A helical minibinder against a YtkA-like domain

The target is a YtkA-like domain-containing protein from Oceanospirillales. Its site is made mostly of loops, which offer methionines, a tyrosine, small nonpolar residues, a glutamate and exposed backbone. Every structure and outcome here is computed by a structure prediction model, and no binding has been measured.

Target sequence: MFSLPSAEAPGIASNCNLNDKSCTVHMGEVSLTLDIQPRPASSMAPLNYQVSIVGARASNVMISLQGSEMYMGINQTPLTAVESKPGVFSGQGELAVCTTGEMLWRLTVSAETTAGPLNTWFEFRAK

Starting binder sequence: DLEILIERIYQFREYVIRAIRLLRRKIRRVIRNIRNGHDDDETEELIRQIIRQIRILLRLIRNFRRYVRIELRRIIRRILRNQ

Here is the predicted structure of the unmutated complex.
Amino acid sequence: MFSLPSAEAPGIASNCNLNDKSCTVHMGEVSLTLDIQPRPASSMAPLNYQVSIVGARASNVMISLQGSEMYMGINQTPLTAVESKPGVFSGQGELAVCTTGEMLWRLTVSAETTAGPLNTWFEFRAK
Amino acid sequence: DLEILIERIYQFREYVIRAIRLLRRKIRRVIRNIRNGHDDDETEELIRQIIRQIRILLRLIRNFRRYVRIELRRIIRRILRNQ
Repeated sequence: MFSLPSAEAPGIASNCNLNDKSCTVHMGEVSLTLDIQPRPASSMAPLNYQVSIVGARASNVMISLQGSEMYMGINQTPLTAVESKPGVFSGQGELAVCTTGEMLWRLTVSAETTAGPLNTWFEFRAK
Repeated sequence: DLEILIERIYQFREYVIRAIRLLRRKIRRVIRNIRNGHDDDETEELIRQIIRQIRILLRLIRNFRRYVRIELRRIIRRILRNQ
């Protein structure tokens, strides 16, 4: 029944850059892959999310978006299952304008799965 | 707790002021483009970006105000409990 605290969350290690490629997190036999488009991420266009969850059936897949260095309120987006692709969820989000050139964002993915609740996070920079 | 909330309010207010300044500069750029006869696809895209960013900023302000209200109530309840 445990969710890891955000400081201990099994998020992406520093070596995966979402602006370059999709990123995968393994949590036991369950894996979660996040892709964001367009690349590089920008506040000048909507940000499209695609989450793929393998190893368990998932529901209530949510993305939460927060500035890593400044609290800006919570921007939560439920993701919708993609009919033609089992285990794949998509949605769209929005980044606030960056007043200092570039911001570090924290994106948290949460889901209910047949293997228990999932909660993992990623960081990425955007202009 | 109260000190953290005040710092977050200050930081968010500073961000909003800077964001409004950036939007004003973009609006002036659009006006200049139209005045100079450059009302083209690039100018139309700038207009869409400005409108989108205003909507996002208003949503952020709403969400932050709700956060402040919730947090302030929690802090006040804690203070009253300690009397």

The binder has 83 residues and meets the site with two helices. The first lies along the target's Met70 to Met72 and reaches Val97 and Thr99. The second runs from the target's Ser43 loop past Glu94 to Tyr71 and Ile74. Each swap is made on the running best, initially this starting design.

Q49N, compared with the running best, produces equivalent predicted binding. The binder's Gln49, in the second helix, rests against the target's Met44. The shorter asparagine keeps that contact and hydrogen-bonds to the backbone of Ser43, but the binder's Arg52 loses its bond to the target's Ala45. The changes may cancel, and Gln49 stays.

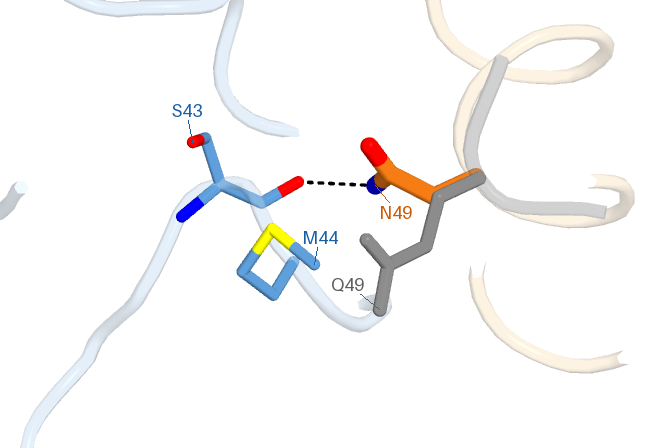
Q49N beside the target's Ser43 and Met44, with the old side chain gray, the new one orange and target residues blue. Only one of the repeated predictions is pictured each time, with dashes for its possible hydrogen bonds; the text counts only contacts that most of the models share.

Next comes R52W, which is predicted to help binding. Arg52, in the second helix, lies against the target's Ala45 and Pro46 and hydrogen-bonds to the backbone of Ser43 and Ala45. Tryptophan gives up the Ala45 bond but keeps the rest and also reaches Met44 and Glu94. Its broad ring probably covers this largely nonpolar patch better than a flexible, charged chain. R52W is carried forward.

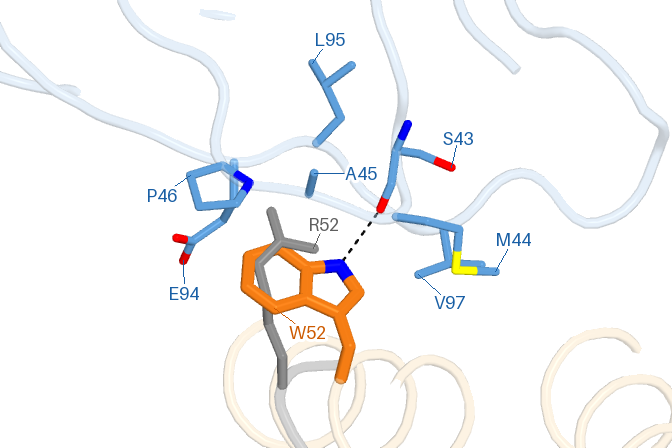
R52W with the target's Ser43 to Pro46, Glu94, Leu95 and Val97.

For Y67K, the predicted call is worse. The binder's Tyr67, late in the second helix, leans on the target's Tyr71 and Ile74, whereas lysine only grazes Met72, Gly73 and Ile74. The binder's Asn63 also loses its bond to the Ile74 backbone. A thin, charged side chain seems a poor substitute for a ring here, and Tyr67 stays.

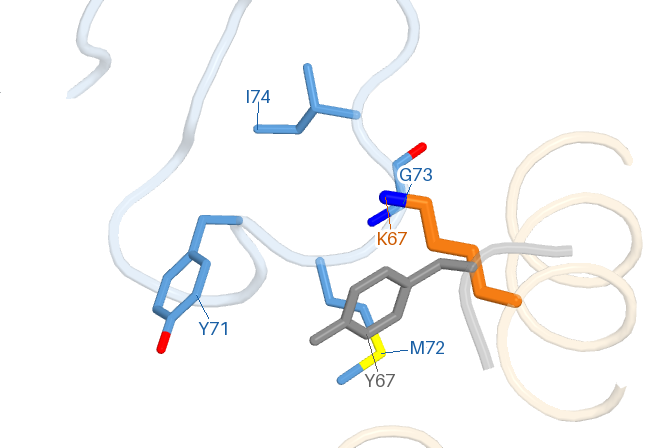
Y67K with the target's Tyr71, Met72, Gly73 and Ile74.

The model suggests that Y15W, versus the running best, greatly loosens binding. Tyr15, in the first helix, sits among the target's Met70, Met72, Val97 and Thr99 and hydrogen-bonds to the Val97 backbone. With tryptophan the binder cannot be placed reliably, so there are no new contacts to interpret. The larger ring, lacking the hydroxyl, may be unable to reproduce that fit. Tyr15 is kept.

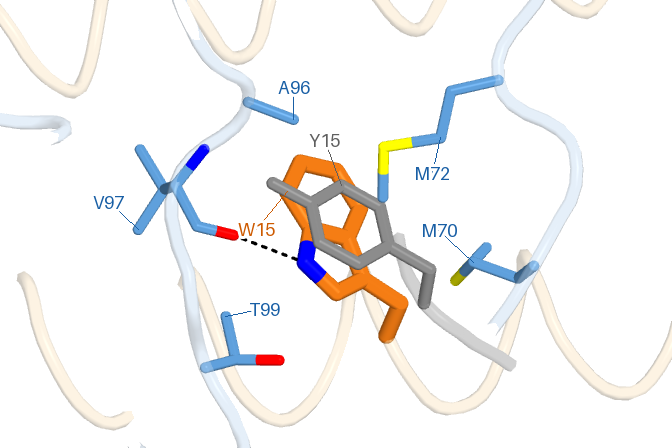
Y15W with the target's Met70, Met72, Ala96, Val97 and Thr99.

Relative to the running best, F12H is predicted to bind better. The binder's Phe12, in the first helix, now only brushes the target's Met72. Histidine hydrogen-bonds to that residue's backbone, which a phenyl ring cannot do, and the binder's Leu60 shifts from Ala96 to Met72. Giving exposed backbone a polar partner is a likely source of the gain. F12H joins the running best.

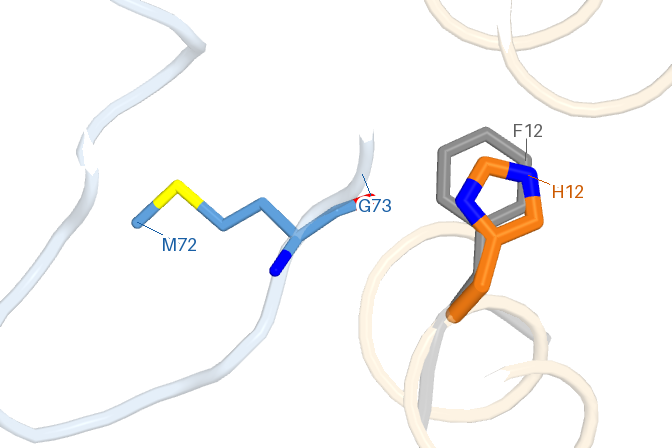
F12H with the target's Met72 and Gly73, the old binder overlaid on the new pose.

Given R8E, the model expects sharply diminished binding. Arg8, early in the first helix, lies against the target's Tyr71. Glutamate makes no lasting contact, and the binder's His12 loses its bond to Met72. A carboxylate may be unwelcome beside the electron-rich face of an aromatic ring. Arg8 remains.

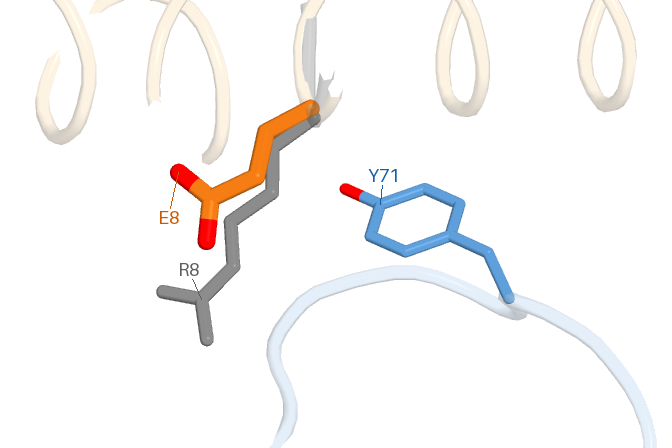
R8E beside the target's Tyr71.

I56V and F64H together, both in the second helix, produce tighter predicted binding. Valine touches the target's Glu94 as isoleucine does. Histidine keeps phenylalanine's contact with the target's Tyr71 and adds a hydrogen bond to it. The binder's His12 also reaches Tyr71, while Trp52 loses its bond to Ser43. The new hydrogen bond is a plausible explanation, but this step cannot apportion the credit. Both swaps are carried forward.

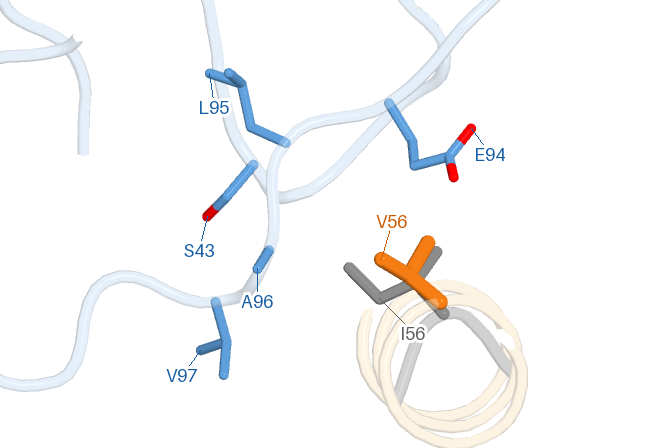
I56V with the target's Ser43 and Glu94 to Val97.

Consider H64L, which is predicted to hurt binding badly. The binder's His64 both touches and hydrogen-bonds to the target's Tyr71, while leucine has no stable contact with the target. The binder's Leu60 also parts from Met72. Since phenylalanine reaches Tyr71 too, the position seems to favor a flat ring, and hydrophobicity alone is not enough. His64 stays.

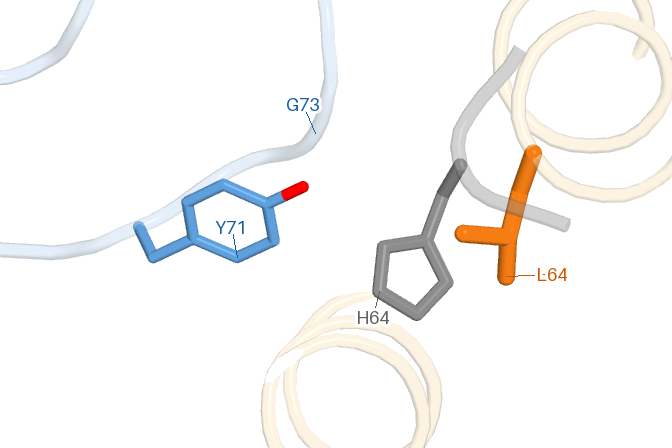
H64L with the target's Tyr71 and Gly73.

For R18V with L22P, the predicted call is no difference. Both positions are in the first helix and touch the target's Thr99. Val18 preserves that contact, whereas Pro22 merely skims Val97 and Cys98. The binder's Tyr15 trades Ala96 and Val97 contacts for Met70, and Ala19 moves against Val97. Proline usually disrupts a helix, so this tolerance deserves caution. Neither swap is kept.

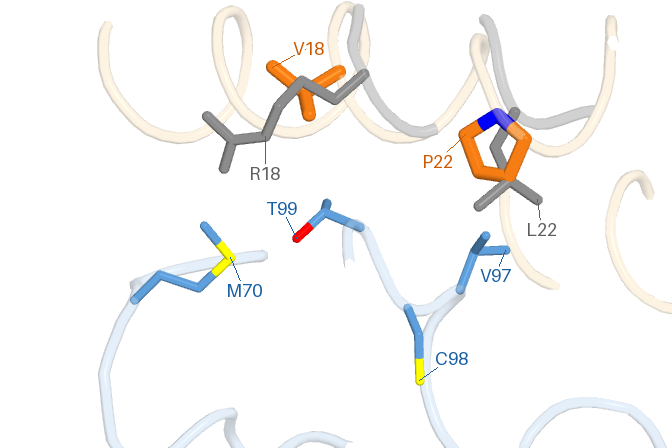
R18V and L22P with the target's Met70, Val97, Cys98 and Thr99.

The modeled complex suggests that R18L with K26L loosens binding. In the first helix, Leu18 touches the target's Thr99 as arginine does, while Leu26 loses lysine's faint contact with Met44. The binder's His12 slips off Tyr71, but that also happens in the preceding, neutral step. The contacts do not explain the decline or single out either swap, and both are dropped.

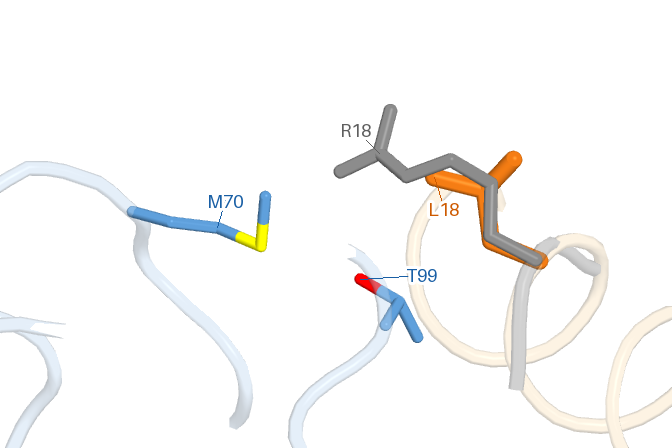
R18L with the target's Met70 and Thr99.

Relative to the running best, Q49M is expected to bind about the same. Methionine rests against the target's Met44 just as the binder's glutamine does, and the binder's Leu22 loses touch with Thr99. With glutamine, asparagine and methionine all serving, polarity seems to matter little at this position. Gln49 is retained.

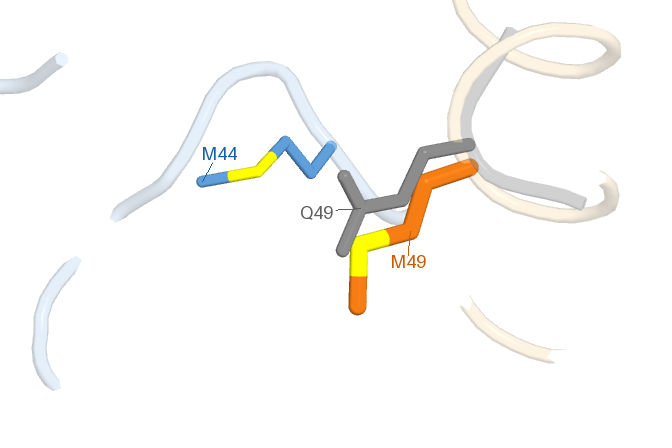
Q49M beside the target's Met44.

Given R8Q, the model expects essentially unaltered binding. Glutamine keeps arginine's contact with the target's Tyr71, and the binder's Trp52 gains a bond to the Ala45 backbone. Glutamine is close to glutamate in shape, so the earlier loss with R8E probably reflects the added negative charge more than the missing positive one. Arg8 stays.

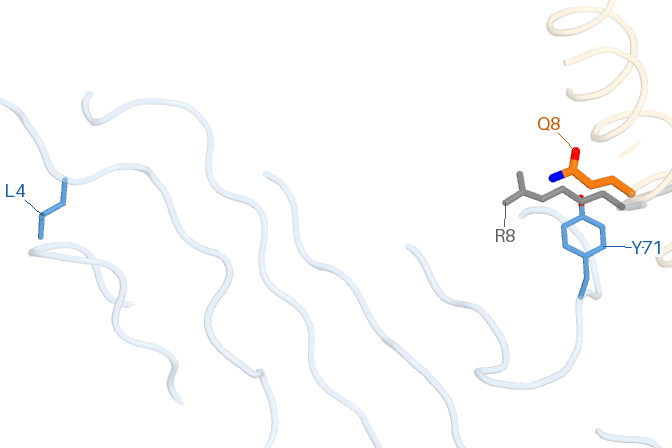
R8Q with the target's Leu4 and Tyr71.

L60D produces about the same predicted binding as the running best. Leu60, in the second helix, lies against the target's Met72 and Gly73, while aspartate just grazes Ala96 and Val97. The binder's Gln53 loses its bonds to Ser43, but His12, Tyr15 and Ala19 gain contacts with the target's Met72, Met70 and Val97, respectively. These may compensate for what would normally be a harsh swap. Leu60 is kept.

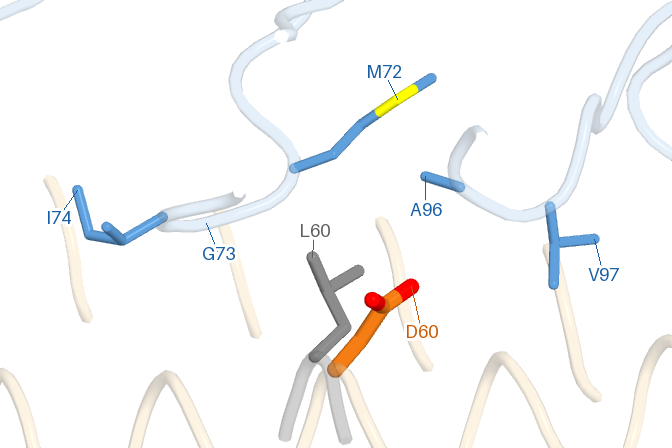
L60D with the target's Met72 to Ile74, Ala96 and Val97.

Take Y15I with L22V, a pair predicted to hurt binding severely. Ile15 touches the target's Tyr71 and Met72 but gives up tyrosine's reach to Ala96, Val97 and Thr99, including the backbone bond. Val22 keeps Thr99 and adds Val97. The binder's His12 and Gln53 lose their backbone bonds to Met72 and Ser43. Given the result with Y15W, losing tyrosine is the likelier cause, though it is not isolated here. Neither swap is adopted.

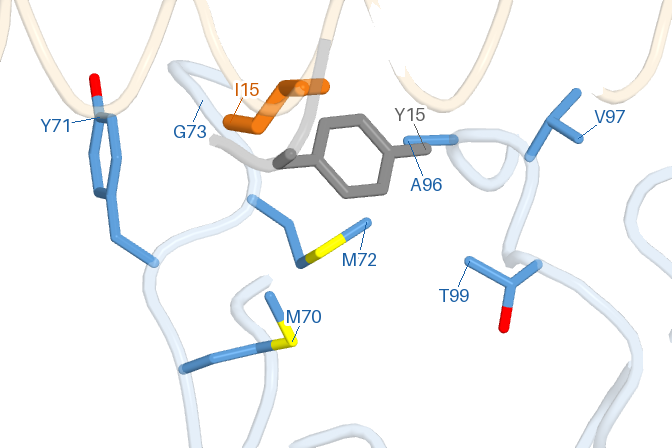
Y15I with the target's Met70 to Gly73, Ala96, Val97 and Thr99.

For L22I with N63V, the model's call is no difference. Ile22 touches the target's Thr99 as leucine does. In the second helix, Val63 settles against the target's Ile74, which asparagine only brushes, but the binder's His12 leaves Tyr71. The added nonpolar contact brings no evident net gain, and the running best stands.

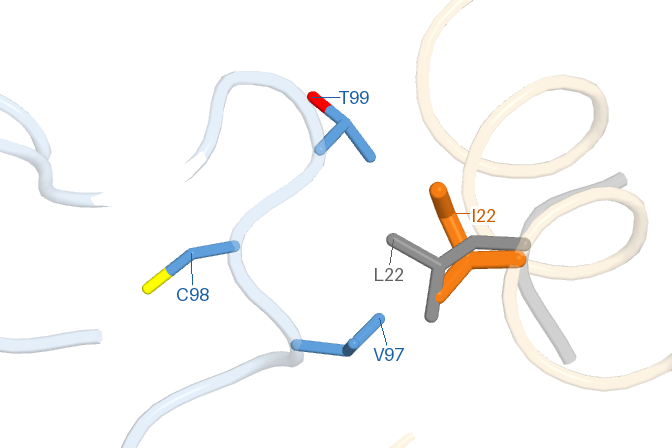
L22I with the target's Val97, Cys98 and Thr99.

The modeled complex suggests that R8H leaves binding much as it is. Histidine, like arginine, lies against the target's Tyr71. The binder's Gln11 gains a bond to the Tyr71 backbone, and Tyr67 regains contact with that residue. Position 8 thus appears to accept several polar side chains that keep the contact without a negative charge. Arg8 is retained.

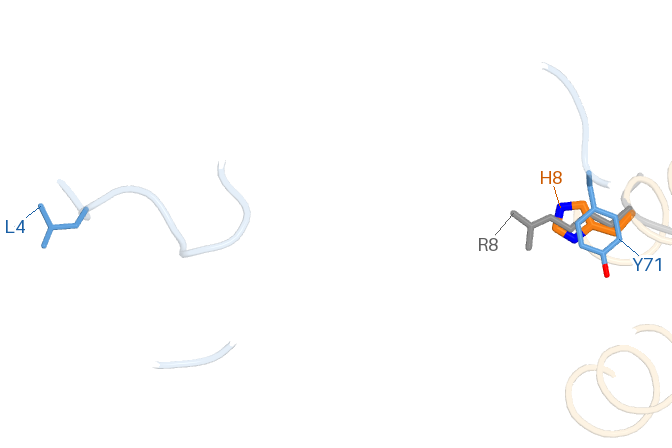
R8H with the target's Leu4 and Tyr71.

The overall best design carries F12H, R52W, I56V and F64H. It is predicted to bind far better than the start, and its interface is modeled with confidence.

Final binder sequence: DLEILIERIYQHREYVIRAIRLLRRKIRRVIRNIRNGHDDDETEELIRQIIWQIRVLLRLIRNHRRYVRIELRRIIRRILRNQ

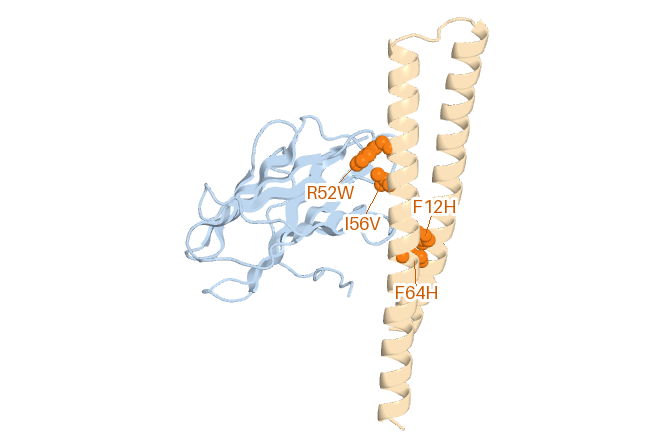
The final complex, with the target pale blue, the binder pale orange and side chains that differ from the start as orange spheres.

The predictions favor a binder that pairs rings with well-placed hydrogen bonds. Tyrosine at binder position 15 spans the target's Met72 and Ala96 to Thr99 and bonds to the Val97 backbone. Histidine at 12 satisfies the Met72 backbone, and tryptophan at 52 covers Met44 to Pro46. Around the target's Tyr71 and Ile74, the model prefers histidine at 64, adopted together with valine at 56, tyrosine at 67, and arginine, glutamine or histidine at 8. The binder's Gln53 bonds to the target's Ser43 and Arg59 forms a salt bridge with Glu94, though neither is varied.

Binder positions 49 and 60 look more forgiving, as do 22 and 63 on the evidence of paired swaps. The predictions argue against replacing Tyr15, and against glutamate at 8, leucine at 64, lysine at 67, and leucines at 18 and 26 together.